Student: The target is protein adenylyltransferase: MVENSPVAPSRDTIQFMAILRQNLPEISRKYKVSYLGIFGSYVRGEQGPESDLDILVEFEEAPGFFEYIQLEDYLSEILGVKVDLVMKSALKPAIGKHILEEVVAV

The starting antibody Fv is: VH: QVQLVQSGAEVKKPGASVKVSCKAFGYTFLIYNIHWVRQAPGQGLEWVGWIKPSSGETNYAQKFQGRVTMTRDTSISTAYMELSRLRSDDTAVYYCARFSALLLALDIWGQGTMVTVSS VL: DIQMTQSPSSVSASVGDRVTIACRASESIGDELNWYQQRPGKAPQLLIYAASTLQSGVPSRFSGSGSGTDFTLTINSLQPEDFATYYCQQYSNDVITFGGGTKLEIK

Here is the predicted structure of the unmutated complex.
């Protein structure tokens, strides 16, 4: 039995992934990022006009508060949408399991 | 075209308050912080603070803590700066400017609003 | 807070001259230094960011250099429209600090 995806990725989600992959070398170098992934409403195809783009992040080295906010703002600017940046280490177990099951790695 | 358009000149007496508006055009208002910078006649530029339009979070220069309030109305893409308990040395042109996280710089500036505080 | 010191406070020069304006930070800021041009009666405009990168539309006669604490703005072959005041600016921990400005007068 072939497993069917219930929803194909939106055009916006495909474009966000392309932009992130294109910029990943600089993001990794400047912000010491080891992982980026998209999750939430954009992955599930449930986004509305006001939806934030949820991005899961891991760092090689924990950032300072201002560096974290700067990365979030940088991502929002290159993607043209408000980004909600979430650290994998900050996830609570029950919510984290759900997020990790749906996240699409960059 | 990307631009910031500010409200018109104001004349105030000492002790009053002033509220300056800054309307954004041609870009997604929520994505960029808005900074306020003032310039007294013949003087240099002085940073007042910023607001993040998406959350309403603010950060004020120490000098203005307790006298400045920055707000926004996202439905009309407009930022506001209110300065209270005005003094004559608050006479200045007040600029709003957009902060680009790509450039780490103020890349678009409003035309400025002259605020005159005199007895 | 980081202090930004500009020198000179003013300079007079002729069209075609090369002019250099200095900016010094009180502590190292890497290359996170911007330059703005403010023509009389106008709002400032971004000229250079990241110490040396020209903003779009800025003529190539402008250049920036430096890192750490010492930065310069250079104008090669000064033009009449370059009559303005120039400000350096740093951004650290979500706080902005401007230099005192350098007024360039063209003779």
């Amino acid at each position: 039995m072939v497993e069917n995806s219930p929803v194909a990725p939106s055009r916006d989600t495909i474009q966000f992934m392309a932009i992130l992959r294109q910029n990943l070398p600089e993001i990794s170098r400047k912000y010491k990022v080891s992982y980026l992934g998209i999750f939430g409403s954009y992955v599930r195809g449930e986004q509305g006009p006001e939806s934030d783009l949820d991005i899961l992040v891991e760092f090689e080295e924990a950032p300072g508060f201002f560096e974290y906010i700067q990365l979030e703002d940088y991502l929002s600017e290159i993607l043209g949408v408000k980004v909600d940046l979430v650290m994998k280490s900050a996830l609570k177990p029950a919510i984290g399991k759900h997020i990790l099951e749906e996240v699409v790695a960059v | 075209q990307v631009q910031l358009v500010q409200s018109g000149a104001e004349v105030k007496k000492p002790g009053a308050s002033v509220k300056v508006s800054c309307k954004a055009f041609g870009y997604t208002f929520l994505i960029y912080n808005i900074h306020w910078v003032r310039q007294a006649p013949g003087q240099g530029l002085e940073w007042v603070g910023w607001i993040k339009p998406s959350s309403g979070e603010t950060n004020y220069a120490q000098k203005f803590q307790g006298r400045v309030t920055m707000t926004r109305d996202t439905s009309i893409s407009t930022a506001y700066m209110e300065l209270s308990r005005l003094r004559s040395d608050d006479t200045a042109v007040y600029y709003c400017a957009r902060f680009s996280a790509l450039l780490l710089a103020l890349d678009i500036w409003g035309q400025g609003t002259m605020v005159t505080v005199s007895s | 807070d980081i202090q930004m010191t500009q020198s000179p406070s003013s300079v007079s020069a002729s069209v075609g001259d090369r002019v250099t304006i200095a900016c010094r930070a009180s502590e190292s800021i890497g290359d996170e230094l911007n330059w703005y041009q403010q023509r009389p009666g106008k709002a400032p405009q971004l000229l250079i960011y990241a110490a040396s990168t020209l903003q779009s539309g800025v003529p190539s006669r402008f250049s920036g250099s430096g890192s750490g604490t010492d930065f310069t703005l250079t104008i090669n072959s000064l033009q009449p429209e370059d009559f303005a005041t120039y400000y350096c600016q740093q951004y650290s921990n979500d706080v902005i600090t401007f230099g005192g400005g350098t007024k360039l007068e063209i003779k």

All structures and binding changes here come from computational prediction, not measurement.

Consider H:L102V, numbered sequentially along the chain. This CDR-H3 leucine touches the target's Y74, E77 and I78, and its backbone hydrogen-bonds to E77. Does the mutation raise, lower or preserve predicted binding?

Tutor: It raises predicted binding greatly, making this the running best. Valine gives up I78 but keeps the other contacts. A shorter side chain may sit more comfortably against this helix, though the contacts alone don't explain the gain.

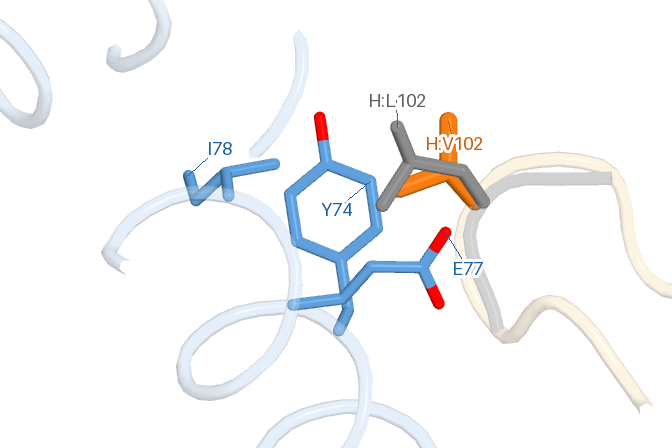
H:L102V beside target Y74, E77 and I78, with the old side chain gray, the new one orange and target residues blue. Here and below, any dashes link polar atoms that lie close in one sampled model; the text counts only contacts that most of the models share.

Student: I'm thinking about H:V102E, replacing the valine that rests on target Y74 and E77. Worth it?

Tutor: Probably not; binding is predicted to fall sharply. No reliable pose emerges, but a glutamate here would plausibly repel E77.

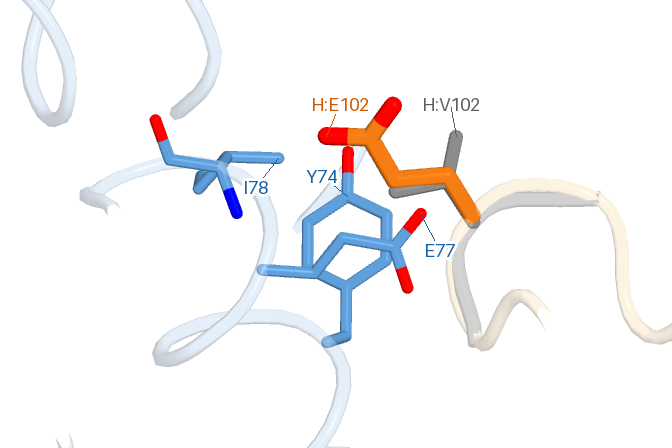
H:V102E overlaid on the earlier pose, with target Y74, E77 and I78.

Student: H:A101 touches target D73 and Y74 and bonds to E77 through its backbone, while L:N93 touches F66. After H:A101Y with L:N93S, is modelled binding more or less avid?

Tutor: Much less avid, the prediction suggests, and the binder's placement is uncertain. Tyrosine may be too bulky so near the helix, but neither mutation is tested alone.

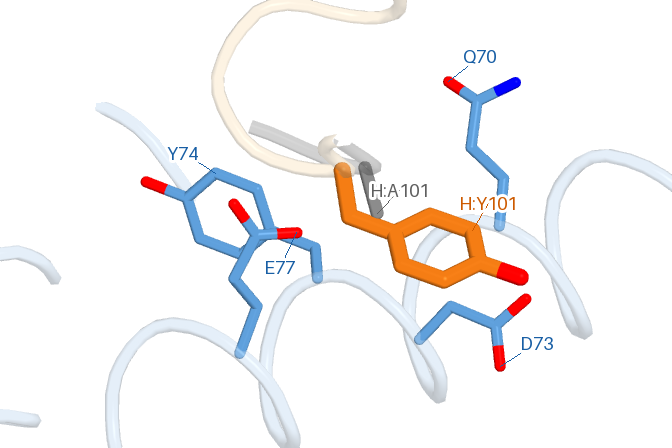
H:A101Y overlaid on the earlier pose, with target Q70, D73, Y74 and E77.

Student: Neither H:E57 nor L:E32 has a steady target contact. Does H:E57L with L:E32N reduce predicted affinity?

Tutor: No, it raises predicted affinity, and both join the running best. In CDR-H2, H:L57 meets target F65 and I69, while L:N32 still has no steady partner. H:N33 also gains a hydrogen bond to target D73, and H:K52 a salt bridge to E72. Covering a hydrophobic patch plausibly helps, though the credit belongs to the pair.

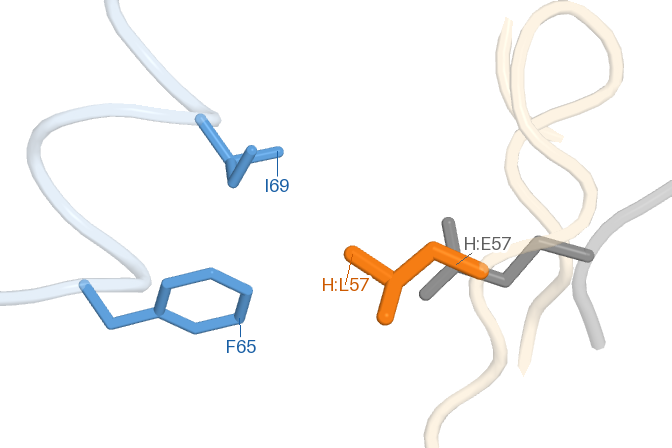
H:E57L with target F65 and I69.

Student: H:S100 hydrogen-bonds to target E77, and L:Y91 has no consistent contact. Is H:S100D with L:Y91F expected to increase affinity?

Tutor: No; a large decrease is expected, with no dependable pose. Aspartate would replace a hydrogen-bond donor with a negative charge facing E77, a likely cost, although the light-chain mutation could contribute.

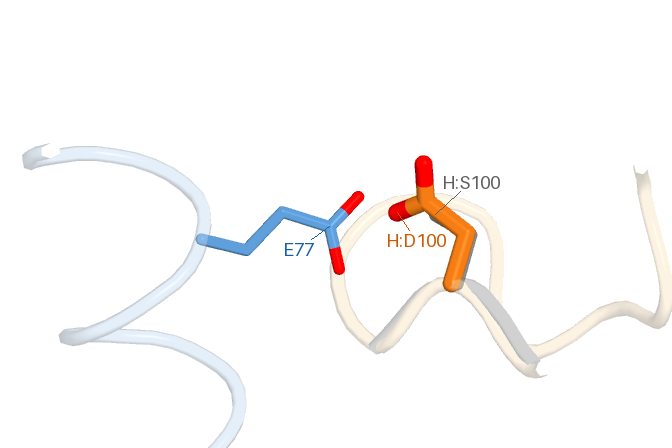
H:S100D overlaid on the earlier pose, with target E77.

Student: Consider L:Y91M alone, at that same unengaged tyrosine. Does it raise, lower or preserve predicted binding?

Tutor: It roughly preserves predicted binding, so the running best stands. Methionine finds no steady contact either, suggesting the ring is dispensable in this design.

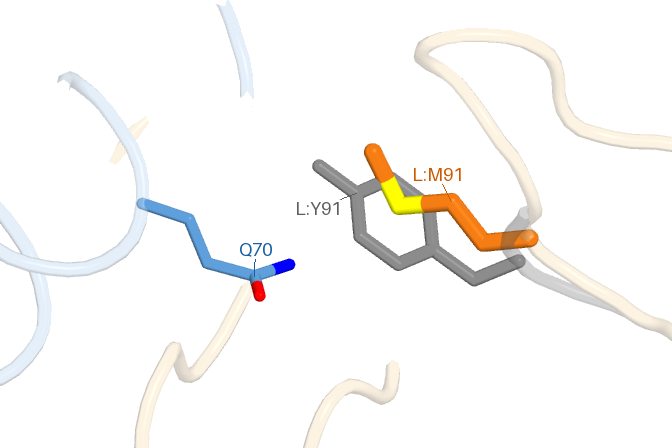
L:Y91M with target Q70.

Student: I'm thinking about H:F99D, where the phenylalanine only grazes target E77. Worth it?

Tutor: Probably not; a steep fall in binding is predicted, and the complex has no trustworthy pose. So faint a contact hardly explains that. The ring may support CDR-H3's shape, or another acid near E77 may be unwelcome.

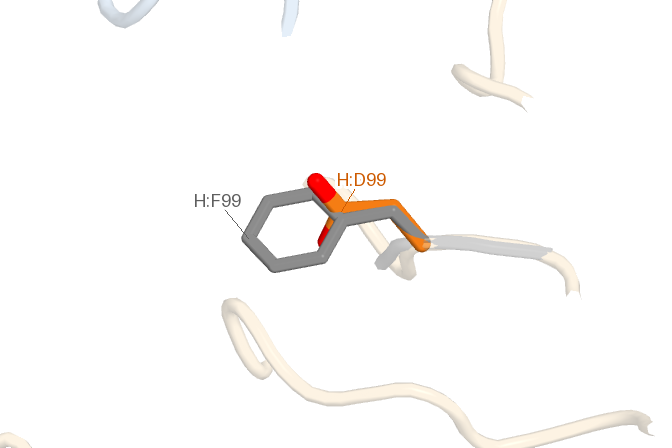
H:F99D overlaid on the earlier pose, with no target residue near enough to draw.

Student: In CDR-H1, H:I31 lies against target S76, E77, G80 and V81, while H:L57 covers F65 and I69. After H:I31P with H:L57I, is modelled binding more or less avid?

Tutor: Far less avid, by the prediction. Proline keeps only S76 and G80, and H:I57 loses steady contact with its patch. Both sites lose packing, so either could be responsible. Isoleucine branches closer to the backbone than leucine, which may spoil the fit.

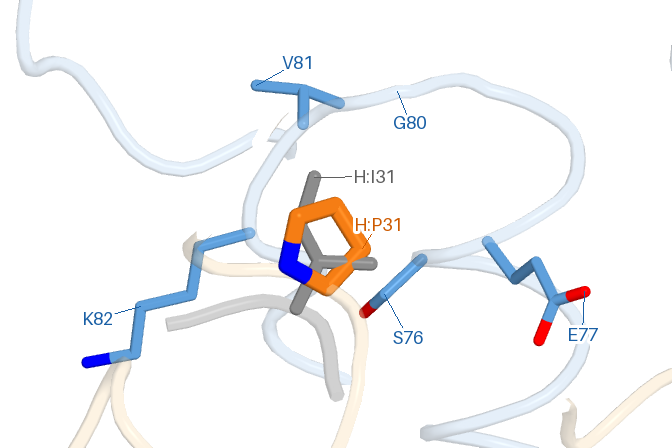
H:I31P with target S76, E77, G80, V81 and K82.

Student: H:N33 hydrogen-bonds to target D73, and H:S100 to E77. Does H:N33G with H:S100K reduce predicted affinity?

Tutor: Yes, predicted affinity drops greatly. Glycine has no side chain to offer D73, and lysine merely brushes E77. The two effects can't be separated, but an opposite charge seems no automatic substitute for a short, well-placed donor.

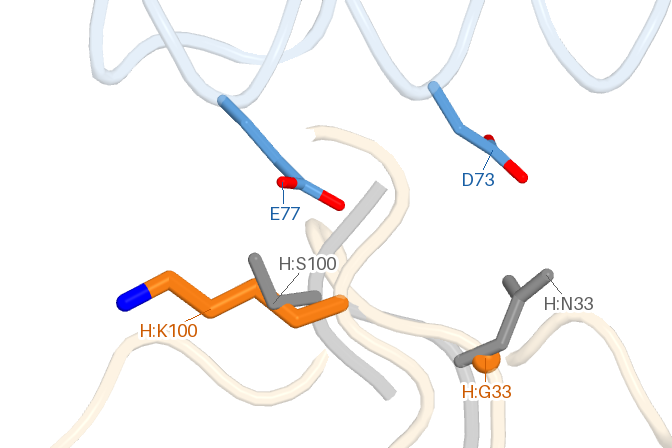
H:S100K and H:N33G with target D73 and E77.

Student: H:Y32 rests on target E77, and L:D94 on F66. Is H:Y32R with L:D94L expected to increase affinity?

Tutor: No; little change is expected, and neither is kept. Arginine adds a salt bridge to its E77 contact, leucine still touches F66, and H:I31 trades target E77 for K82. The bridge may only repay the cost of stripping water from its charges, or the mutations may offset each other.

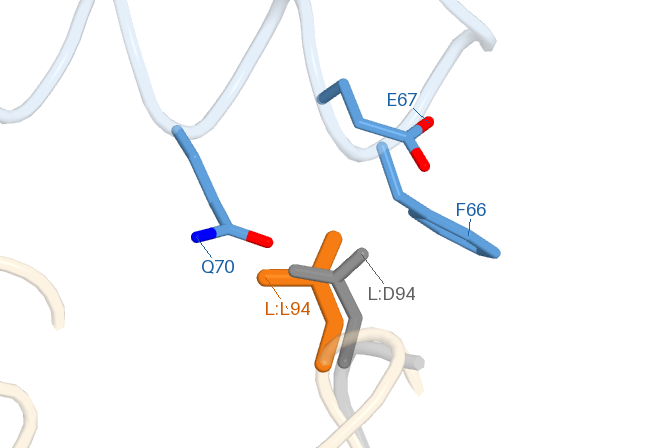
L:D94L with target F66, E67 and Q70.

Student: Consider H:I31T with H:L57T, replacing the isoleucine on target S76, E77, G80 and V81 and the leucine on F65 and I69. Does this raise, lower or preserve predicted binding?

Tutor: It lowers predicted binding. H:T31 loses E77 but holds the other three, and H:T57 makes no lasting contact. Threonine is probably too short or too polar at one or both sites.

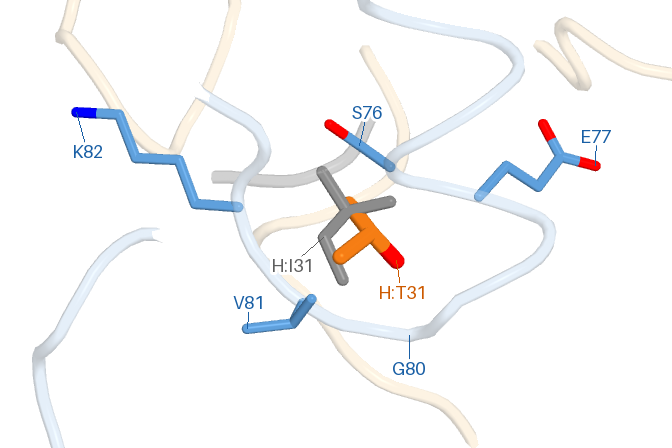
H:I31T with target S76, E77, G80, V81 and K82.

Student: I'm thinking about L:Y91L, where the tyrosine still lacks a steady partner. Worth it?

Tutor: Not for binding; no real change is expected, so tyrosine stays. Leucine just skims target Q70, presumably too lightly to matter.

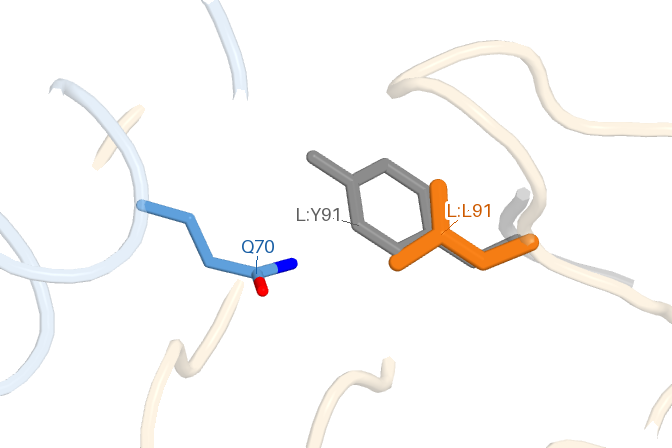
L:Y91L with target Q70.

Student: H:L104 scarcely reaches target K30 and Q70, and L:D94 touches F66. After H:L104R with L:D94M, is modelled binding more or less avid?

Tutor: More avid, the prediction suggests, and both enter the running best. H:R104 hydrogen-bonds to target Y31, despite lying near the like charge of K30. In CDR-L3, L:M94 spreads across target F66, I69 and Q70, and L:Y91 gains a hydrogen bond to Q70. Wider packing and new bonds plausibly outweigh the repulsion, but this round isolates neither mutation.

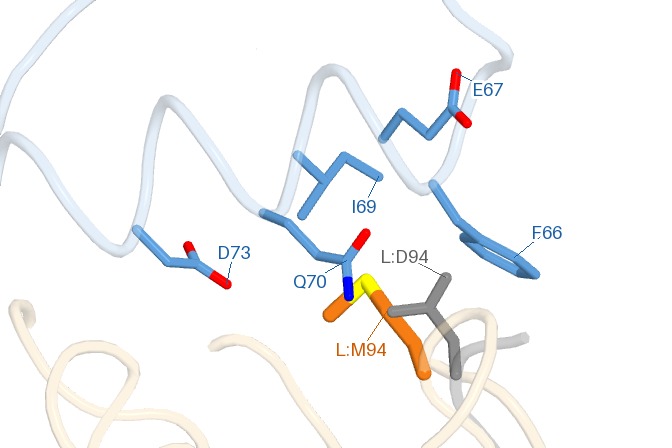
L:D94M with target F66, E67, I69, Q70 and D73.

Student: L:Y91 now bonds to target Q70, and H:I31 still covers S76, E77, G80 and V81. Does H:I31R with L:Y91Q reduce predicted affinity?

Tutor: Yes, a large reduction is predicted, with no convincing pose to inspect. A long, charged arginine may fit poorly where the target's helix turns into a loop, and glutamine may not reproduce the bond to Q70.

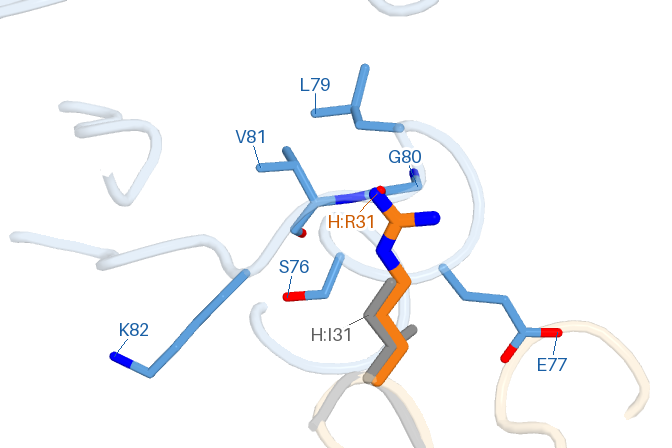
H:I31R overlaid on the earlier pose, with target S76, E77, L79, G80, V81 and K82.

Student: H:Y32 leans on target E77. Is H:Y32K expected to increase affinity?

Tutor: No; essentially no change is expected, and the running best stays. Lysine touches E77 and forms a salt bridge with it, while H:I31 loses its E77 contact. As with arginine here, the gain and loss may cancel.

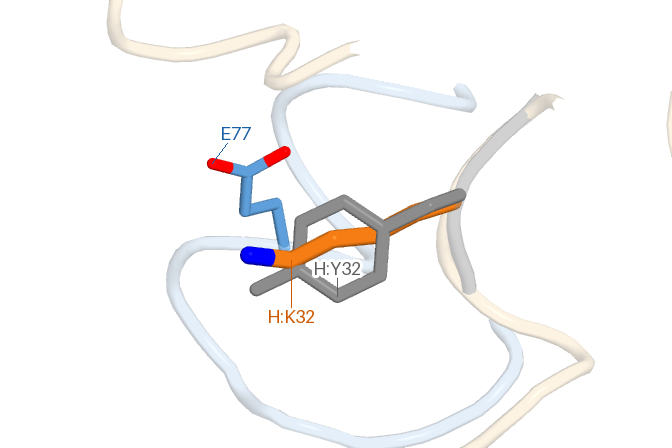
H:Y32K with target E77.

Student: Consider H:A101W with L:M94N. The alanine sits against target D73 and Y74 with its backbone bonded to E77, and the methionine spans F66, I69 and Q70. Does the pair raise, lower or preserve predicted binding?

Tutor: It lowers predicted binding greatly. Tryptophan keeps alanine's contacts, reaches Q70 and hydrogen-bonds to D73. Asparagine keeps F66 and bonds to Q70 but leaves I69, which H:K52 now touches. Meanwhile, H:N33 loses its bond to target D73, L:Y91 its bond to Q70, and H:V102 its contact with Y74. The large ring may displace its neighbours, consistent with the H:A101Y round, though losing methionine could also matter.

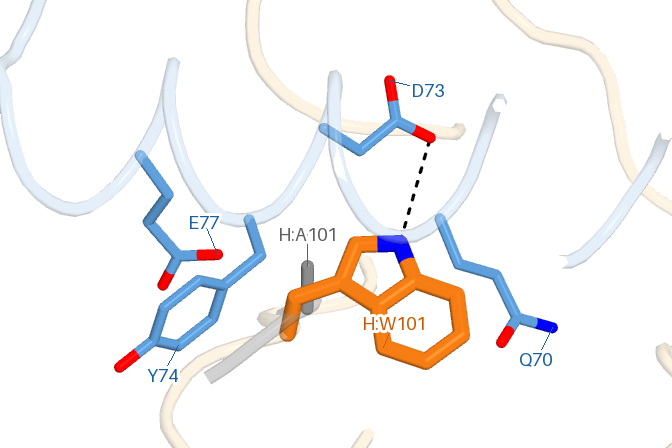
H:A101W with target Q70, D73, Y74 and E77.

Student: Which design comes out best overall?

Tutor: The one from round thirteen, carrying H:E57L, H:L102V, H:L104R, L:E32N and L:D94M. It is predicted to bind far better than the start, with a confidently modelled interface.

Its sequence is: VH: QVQLVQSGAEVKKPGASVKVSCKAFGYTFLIYNIHWVRQAPGQGLEWVGWIKPSSGLTNYAQKFQGRVTMTRDTSISTAYMELSRLRSDDTAVYYCARFSAVLRALDIWGQGTMVTVSS VL: DIQMTQSPSSVSASVGDRVTIACRASESIGDNLNWYQQRPGKAPQLLIYAASTLQSGVPSRFSGSGSGTDFTLTINSLQPEDFATYYCQQYSNMVITFGGGTKLEIK

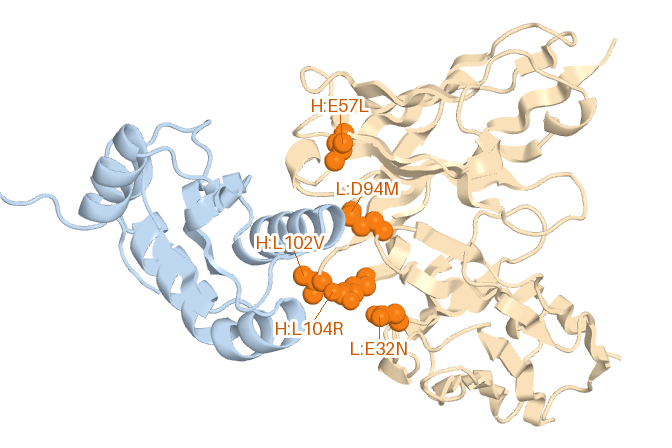
The whole final complex, with the target pale blue, the binder pale orange and side chains that differ from the start as orange spheres.

Student: What does this target want from a binder?

Tutor: The predictions favor compact CDR-H3 residues against the target's acidic helix: serine at H:100, alanine at H:101 and valine at H:102, all hydrogen-bonding to E77, the latter two through the backbone. Nearby, H:N33 donates a bond to target D73, and H:K52 pairs with E72 and D73.

Around that core, they favor hydrophobic side chains of suitable shape: isoleucine at H:31 by target G80 and V81, leucine at H:57 on F65 and I69, and methionine at L:94 on F66 and I69. Arginine at H:104 adds a bond to target Y31. The evidence for these four comes from paired mutations.

They disfavor acids at H:99 and H:102 and, less certainly, charge at H:100 or large rings at H:101. An extra salt bridge from H:32 brings no predicted gain, so new contacts seem most useful when they leave the existing ones intact.